Client: Which surface of the target, large ribosomal subunit protein uL18, does this antibody Fv cover?

The target is: MKQRTKQALRKRRQQRIRAKISGSEIRPRIAVFRSHQHLYVQFIDDTKGQTLVSASDKELENGTPIEKARQLGLIAAKKAQEKHIAQAVFDRSGYAYHGRVKAIAEGIREGGLQV

The starting design is: VH: QVQLVQSGAEVKKPGSSVKVSCKASGGSISTRGISWVRQAPGQGLEWMGWILASFDVTNYAQKFQGRVIITADESSNTAYMELNSLKSEDTAVYYCAKAEKGKGSSDWLRSLFQFGIWGQGTMVTVSS VL: DIVLTQTPLSLPVSLGDQASISCRSSQSVVHSNGNTYLHWYLQKPGQSPKLLIYKVSNRASGVPDRFSGSGSGTDFTLKISRVEAEDLGVYFCSQVTLVLTLTFGAGTKLELK

Predicted complex (target, then binder):
């Protein structure tokens, strides 16, 4: 068996195994980013490399970090609904699913998106 | 002290559009949102929709979806409500309303619907 | 959609009477954080509505203590311990949903006998 063929199959398998959750226009990928000071959420169409929705907690008033994260999720869901997005898939590869990341997901569901 | 001042009364024909303005003074329009509420003669209050300009978010009551457009101009501190395809049933007083500046709530977004500040109302009459 | 049903639609009173106005929601309006975003407004003739009670039982600034709100779940009440002439008008309850949509009750007219 050719060595090039084995390497190509192994690389393809690794890419499939290591592939992150992929988003589309109908079911975008939700990515969460944390800076030192702020929390950000994006809804991404990976098929076009396009961000469909973007929001941050920079202008949210009042509340604990968890409460702000939940409200950020609600805001992001409302923005997504304006673009006729009804569902999304959450990307867990960057951060543990607890605390603020979980609160964002809860806020998005409260806002009416299927996640 | 925050005040909301609305544009003057209008008389419109069926099929036309109306755009009502709501200028805030003594506070920013962009950070606490503006709701629009109407009241037909002798009738109750009807929420039409809301804008939170700081987040570029609008939300409309289902009844008005597709006919109402709510916008804000942060530079003039003014919100607008445009209602299209007017019918005689759209004859009403149109109010803008917002929450007062408040302290500490675990659900700040829903507190924005506690309308402590109202405009004076704008009568829109739709007649042929 | 959440429907708020107010009773009575008209409440004739004499000055000095106690008055009680009901607002019943078609489903629970208690938020998962334990808050209930149920508010009361008074609209006097020829005026804009004015916030009276917020979050069930909290009086807005400048509202006399003869006004009180109570209730939970789906059943809410506004009470006026001694009606005064300035209390006459139409009372509306309101609620906001988890998806940030708002509804009003149909109103209760408080008027002299």
């Amino acid at each position: 068996m050719k060595q090039r063929t084995k390497q190509a199959l192994r690389k393809r398998r690794q890419q499939r195994i290591r592939a992150k959750i992929s988003g589309s226009e109908i079911r975008p990928r939700i990515a969460v980013f944390r800076s030192h000071q702020h929390l950000y959420v994006q809804f991404i169409d990976d098929t076009k490399g396009q961000t469909l929705v973007s929001a941050s907690d920079k202008e949210l008033e009042n509340g604990t970090p968890i409460e702000k994260a939940r409200q950020l999720g609600l805001i992001a869901a409302k923005k997504a609904q304006e673009k006729h997005i009804a569902q999304a898939v959450f990307d867990r590869s960057g951060y543990a699913y607890h605390g603020r990341v979980k609160a964002i997901a809860e806020g998005i569901r409260e806002g009416g998106l299927q996640v | 002290q925050v005040q909301l001042v609305q544009s003057g009364a209008e008389v419109k024909k069926p099929g036309s559009s109306v755009k009502v303005s709501c200028k805030a003074s003594g506070g920013s329009i962009s950070t606490r949102g503006i709701s629009w509420v109407r009241q037909a003669p002798g009738q109750g209050l009807e929420w039409m929709g809301w804008i939170l300009a700081s987040f570029d978010v609008t939300n409309y009551a289902q009844k008005f979806q597709g006919r109402v457009i709510i916008t804000a101009d942060e530079s003039s501190n003014t919100a607008y409500m445009e209602l299209n395809s007017l019918k005689s049933e759209d004859t009403a007083v149109y109010y803008c309303a917002k929450a007062e500046k408040g302290k500490g709530s675990s659900d700040w977004l829903r507190s924005l619907f506690q309308f402590g500040i109202w405009g004076q109302g704008t009568m829109v009459t739709v007649s042929s | 959609d959440i429907v708020l049903t107010q009773t009575p639609l008209s409440l004739p009173v004499s000055l000095g009477d106690q008055a009680s106005i009901s607002c019943r929601s078609s489903q629970s309006v208690v938020h998962s954080n334990g808050n209930t975003y149920l508010h009361w407004y008074l609209q006097k003739p020829g005026q804009s509505p004015k916030l009276l009670i917020y979050k069930v039982s909290n009086r807005a600034s400048g509202v006399p203590d003869r006004f009180s709100g109570s209730g939970s779940g789906t059943d809410f009440t506004l009470k006026i311990s001694r009606v005064e002439a300035e209390d006459l008008g139409v009372y509306f309850c309101s609620q906001v949903t988890l998806v940030l949509t708002l509804t009003f009750g149909a109103g209760t007219k408080l008027e002299l006998k």

Consultant: It covers the loop carrying E59, L60 and E61, and the neighboring helix, where L74 and I75 lie among polar residues such as Q71, K78 and E82. Numbering runs sequentially along each chain, and residues without a heavy-chain or light-chain label belong to the target. Every structure, gain, loss and tie here is a computed estimate, not a measurement.

Client: The first trial is heavy-chain S105D, in CDR-H3, where the serine only grazes N62. What happens?

Consultant: The swap is predicted to improve binding, and this design becomes the current lead. The aspartate also just brushes N62, while heavy-chain V57 and heavy-chain N59 now rest against K78. The local contacts offer no clear explanation.

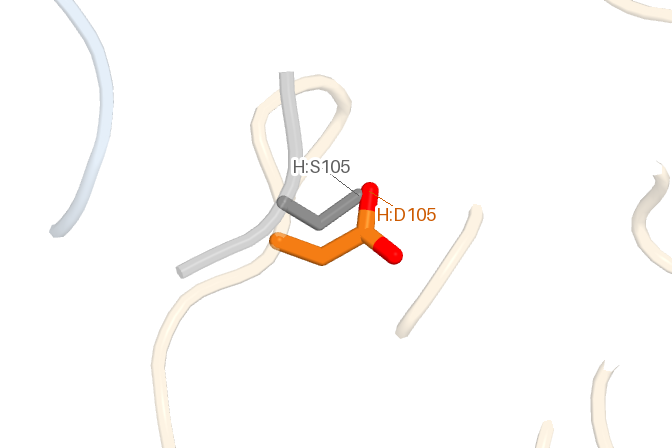
Heavy-chain S105D, with the old side chain gray and the new one orange; target residues, blue in these close-ups, are too distant to appear here. Throughout, dashed lines are the polar contacts of just the one model drawn; the text counts only contacts that most of the models share.

Client: What about heavy-chain W108F? That CDR-H3 tryptophan lies against L60, E61 and N62, with a backbone hydrogen bond to Q71.

Consultant: This is a better predicted binder, so the swap stays. Phenylalanine gives up N62 but keeps the rest, and heavy-chain L109 now reaches L60. The smaller ring may let both side chains settle around that leucine.

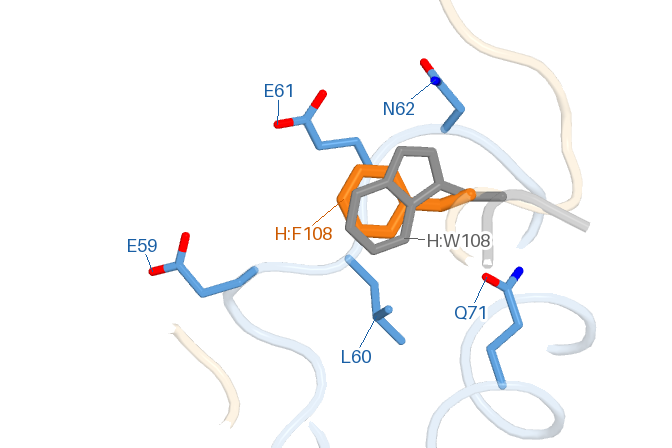
Heavy-chain W108F with target E59, L60, E61, N62 and Q71.

Client: Next come heavy-chain F55Y and light-chain L98R together. The CDR-H2 phenylalanine touches E59, L60 and I75 and has a backbone hydrogen bond to K79; the CDR-L3 leucine skims L74.

Consultant: The pair is predicted to improve binding, and both join the current lead. Tyrosine keeps those contacts and adds hydrogen bonds to the backbone of S56, E59 and L60. The arginine forms a salt bridge with E110, and light-chain L100 gains K78. Either swap could be responsible.

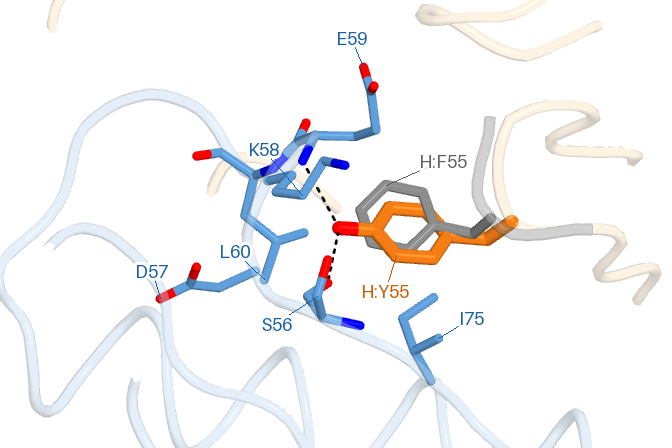
Heavy-chain F55Y with target S56 through L60 and I75.

Client: And heavy-chain F108R, replacing the ring that rests on L60 and E61?

Consultant: That gives a far poorer predicted binder. Arginine reaches the same residues, but the salt bridge from heavy-chain R32 to E61 disappears, as does the bond from heavy-chain Y55 to the L60 backbone. A flexible, charged side chain probably supports this arrangement less well than a compact ring.

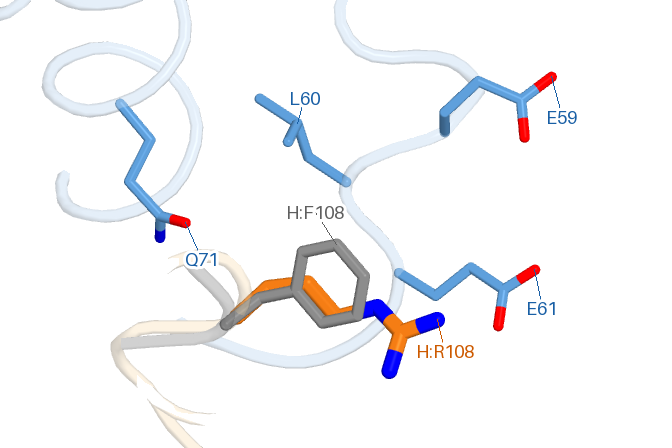
Heavy-chain F108R with target E59, L60, E61 and Q71.

Client: How about heavy-chain G104Q with light-chain V99G? The CDR-H3 glycine hardly meets N62, while the CDR-L3 valine touches L74 and E110 and bonds to K78 through its backbone.

Consultant: Predicted binding is about unchanged, and neither is adopted. The glutamine leans on N62, and the new glycine makes backbone hydrogen bonds to K78 and E110. Heavy-chain R110 replaces light-chain R98 as the partner of E110, heavy-chain D107 gains Q71, and light-chain L100 loses K78. These exchanges may cancel out.

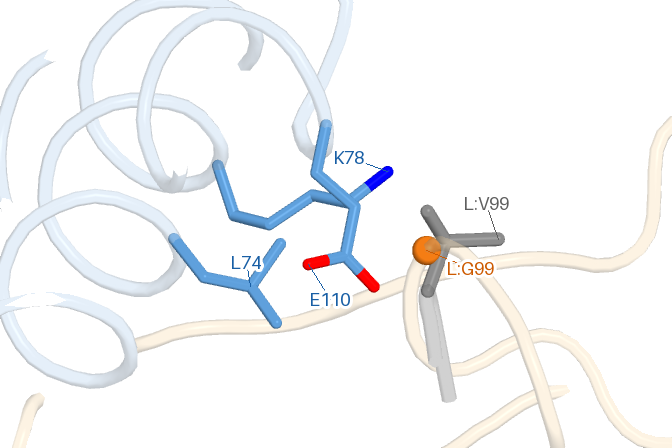
Light-chain V99G with target L74, K78 and E110.

Client: What does heavy-chain L109H do? This CDR-H3 leucine nestles against L60, Q71 and I75, with a backbone hydrogen bond to Q71.

Consultant: It is predicted to impair binding severely, and the current lead stands. No reliable placement emerges, so there are no new contacts to describe. A polar ring plausibly suits the greasy patch of L60 and I75 badly.

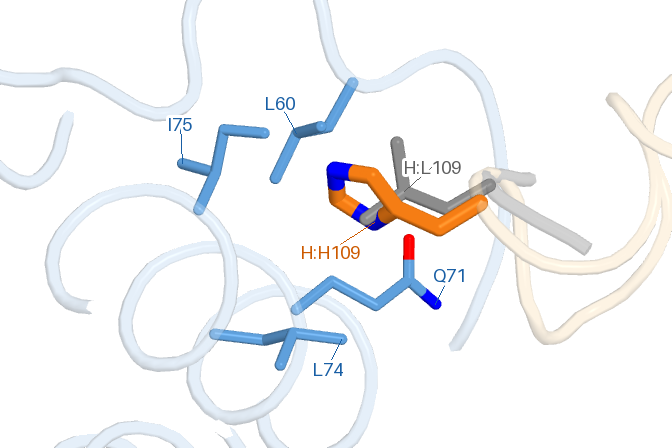
Heavy-chain L109H with target L60, Q71, L74 and I75.

Client: Suppose light-chain V99G comes alone, removing the side chain that touches L74 and E110.

Consultant: The design is neither a better nor a poorer predicted binder, and the valine stays. Glycine bonds to E110 through its backbone, and heavy-chain R110 again takes over the salt bridge. The valine side chain looks dispensable, perhaps because nearby residues compensate.

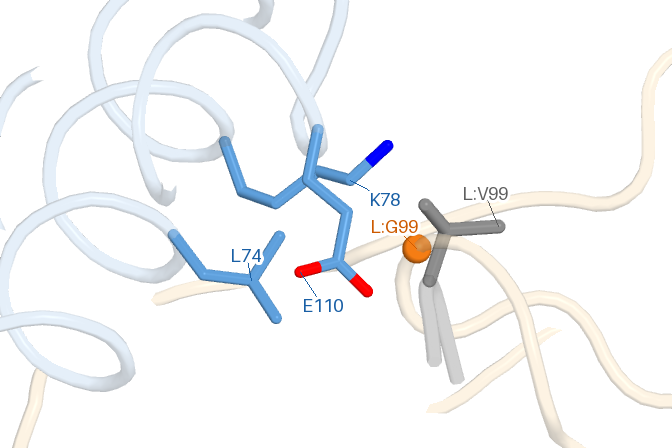
Light-chain V99G, made alone, with target L74, K78 and E110.

Client: And heavy-chain L109T, at the leucine touching L60, Q71 and I75?

Consultant: It is a much poorer predicted binder and is dropped. Again the binder's position is uncertain. Threonine is shorter and more polar, so it probably cannot cover the patch as leucine does.

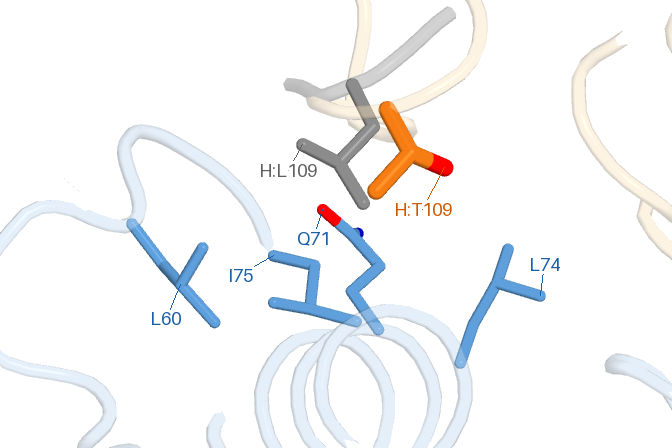
Heavy-chain L109T with target L60, Q71, L74 and I75.

Client: This trial pairs heavy-chain R32K with heavy-chain Y55F. The CDR-H1 arginine forms a salt bridge with E61, and the tyrosine bonds to the target loop's backbone.

Consultant: Together they are predicted to impair binding, so neither is kept. Lysine preserves the salt bridge and phenylalanine the packing, but the bonds to S56, E59 and L60 vanish, and light-chain L100 leaves K78. The missing hydroxyl is a likely cause, though the lysine may contribute.

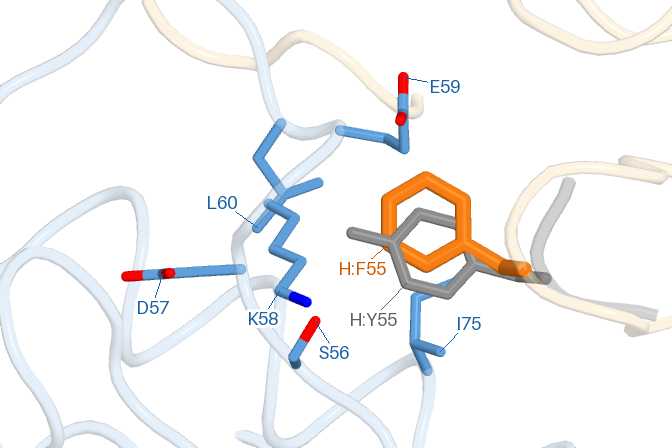
Heavy-chain Y55F with target S56 through L60 and I75.

Client: What of heavy-chain S106K plus heavy-chain F108A? Both old CDR-H3 residues have backbone hydrogen bonds to Q71, and the ring covers L60 and E61.

Consultant: The result is a far poorer predicted binder, which is set aside. Lysine only skirts G63, T64 and E67, and alanine scarcely reaches Q71. Both bonds to Q71 go, along with the one from heavy-chain L109. Losing the ring may loosen CDR-H3, but the swaps' effects cannot be separated.

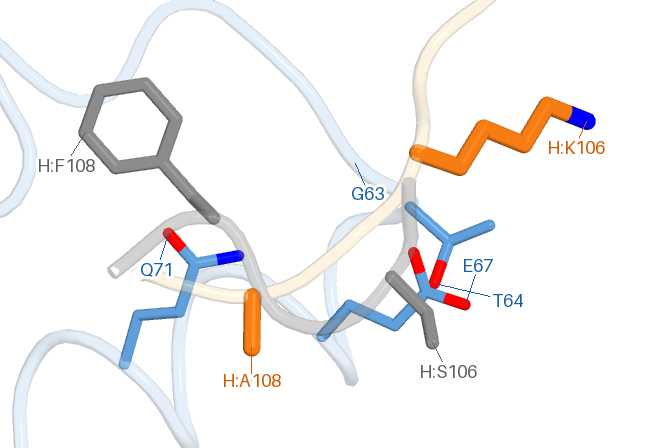
Heavy-chain F108A and S106K with target G63, T64, E67 and Q71, the old binder overlaid on the new pose.

Client: Consider heavy-chain Y55G with heavy-chain L109Y. Both old side chains contact L60 and I75.

Consultant: This is predicted to impair binding greatly, leaving the current lead in place. The binder sits differently: glycine makes a backbone bond to K78, while the new tyrosine lies against R70, L74, E106, G107 and E110 and bonds to the backbone of A103 and G107. These contacts apparently cannot replace the hold on L60 and I75.

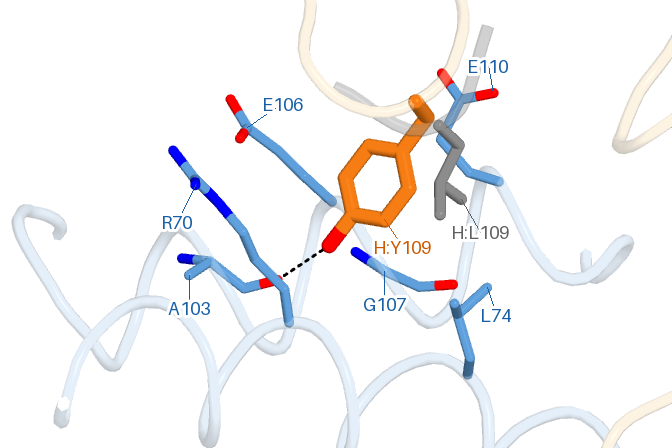
Heavy-chain L109Y with target R70, L74, A103, E106, G107 and E110, the old binder overlaid on the new pose.

Client: And heavy-chain Y55H with heavy-chain N59M, both in CDR-H2? The tyrosine bonds to the target loop, while the asparagine lightly touches K78.

Consultant: They make a much poorer predicted binder and are discarded. Histidine keeps the packing but bonds to the K58 backbone in place of S56, E59 and L60. Methionine settles on K78, yet heavy-chain V57 loses that contact and heavy-chain T58 loses a hydrogen bond to E82. Either swap might unsettle CDR-H2.

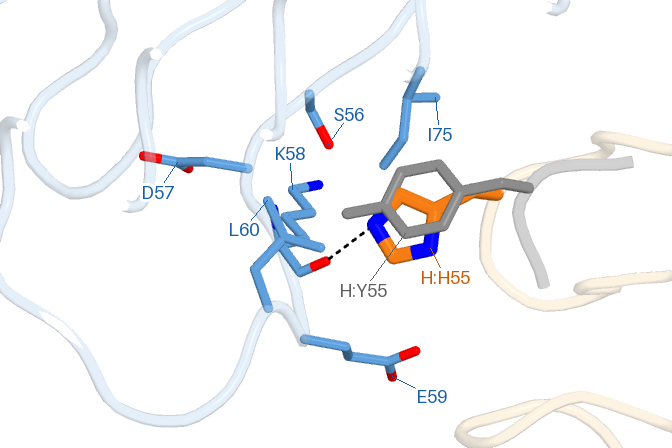
Heavy-chain Y55H with target S56 through L60 and I75.

Client: Now heavy-chain G104Q comes with light-chain H31G. The glycine grazes N62, and the CDR-L1 histidine has no lasting target contact.

Consultant: The combination is predicted to improve binding and becomes the current lead. Glutamine makes a backbone hydrogen bond to N62, while the new glycine stays clear of the target. That bond may help, but the glutamine brought no gain in its earlier pairing, so an indirect light-chain effect is also possible.

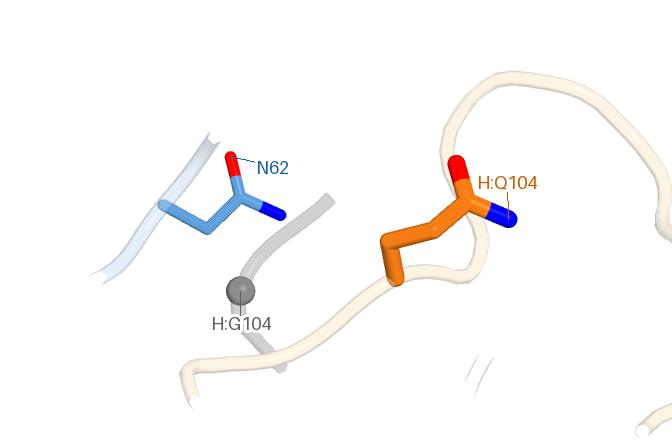
Heavy-chain G104Q with target N62, the old binder overlaid on the new pose.

Client: What does heavy-chain F108W do now, at the ring against L60 and E61?

Consultant: It is predicted to impair binding sharply, so phenylalanine remains. Tryptophan makes the same contacts, but both the bond from heavy-chain Y55 to L60 and the packing of heavy-chain L109 on L60 are lost. The larger ring probably crowds its neighbors, which fits the earlier trial in the opposite direction.

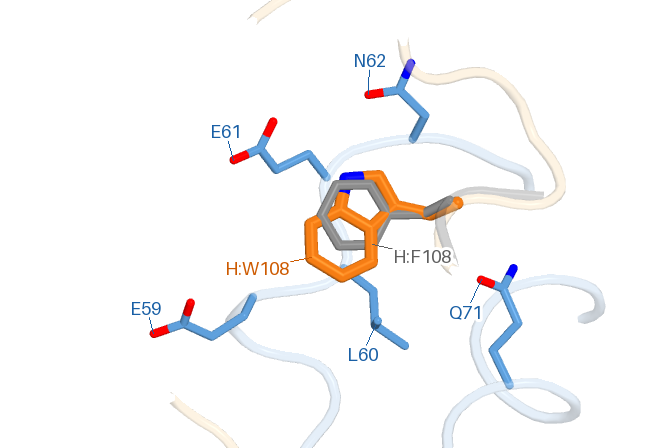
Heavy-chain F108W with target E59, L60, E61, N62 and Q71.

Client: How does heavy-chain Y55I fare? The tyrosine touches E59, L60 and I75 and bonds to the loop backbone.

Consultant: It yields a poorer predicted binder and is not retained. Isoleucine holds E59, I75 and the backbone bond to K79, but loses L60 and the hydrogen bonds to the loop. Hydrophobic bulk alone seems insufficient here.

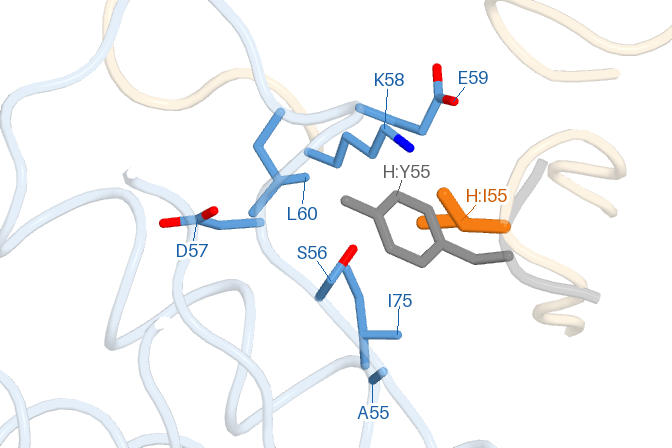
Heavy-chain Y55I with target A55 through L60 and I75.

Client: And heavy-chain Y55F with heavy-chain F108E? Both old rings contact L60, and the tyrosine also bonds to its backbone.

Consultant: The pair is predicted to impair binding heavily, so the current lead holds. Phenylalanine packs without the hydroxyl's bonds, and glutamate merely brushes N62 and Q71. Heavy-chain R32 loses E61, while heavy-chain Q104 and heavy-chain S106 lose their backbone bonds. Repulsion from E61 may compound the loss of the hydroxyl.

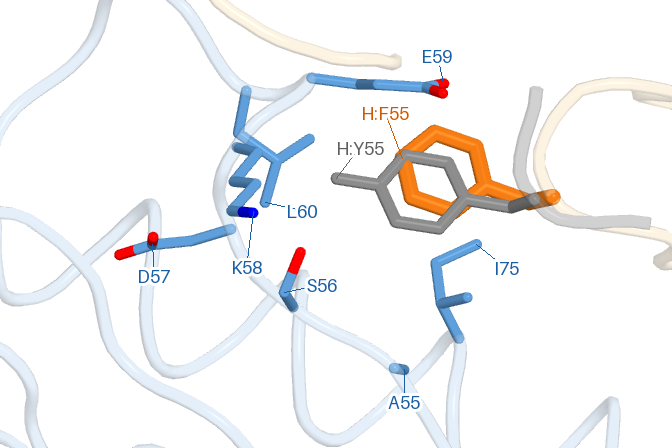
Heavy-chain Y55F with target A55 through L60 and I75.

Client: Which design comes out best overall?

Consultant: The one combining heavy-chain F55Y, G104Q, S105D and W108F with light-chain H31G and L98R. It is a far better predicted binder than the start, with a confidently modelled interface.

Its sequence is: VH: QVQLVQSGAEVKKPGSSVKVSCKASGGSISTRGISWVRQAPGQGLEWMGWILASYDVTNYAQKFQGRVIITADESSNTAYMELNSLKSEDTAVYYCAKAEKGKQDSDFLRSLFQFGIWGQGTMVTVSS VL: DIVLTQTPLSLPVSLGDQASISCRSSQSVVGSNGNTYLHWYLQKPGQSPKLLIYKVSNRASGVPDRFSGSGSGTDFTLKISRVEAEDLGVYFCSQVTRVLTLTFGAGTKLELK

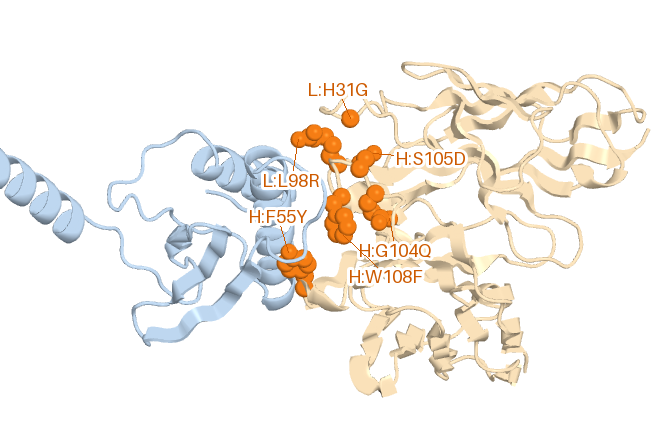
The final complex, with the target pale blue, the binder pale orange and side chains that differ from the start as orange spheres.

Client: So what does this target want from a binder?

Consultant: The predictions favor close packing around L60 and I75 by three heavy-chain positions: tyrosine at 55, whose hydroxyl can reach the loop backbone, phenylalanine at 108, and leucine at 109. Around them, heavy-chain R32 pairs with E61, heavy-chain T58 bonds to E82, and the CDR-H3 backbone holds Q71 and N62. An arginine from either chain can meet E110, and light-chain position 99 tolerates glycine.

They disfavor a larger or charged side chain at heavy-chain 108, polar replacements at heavy-chain 109, and giving up the tyrosine at heavy-chain 55. Small or acidic residues at heavy-chain 108 also look unpromising, although those appear only in paired swaps.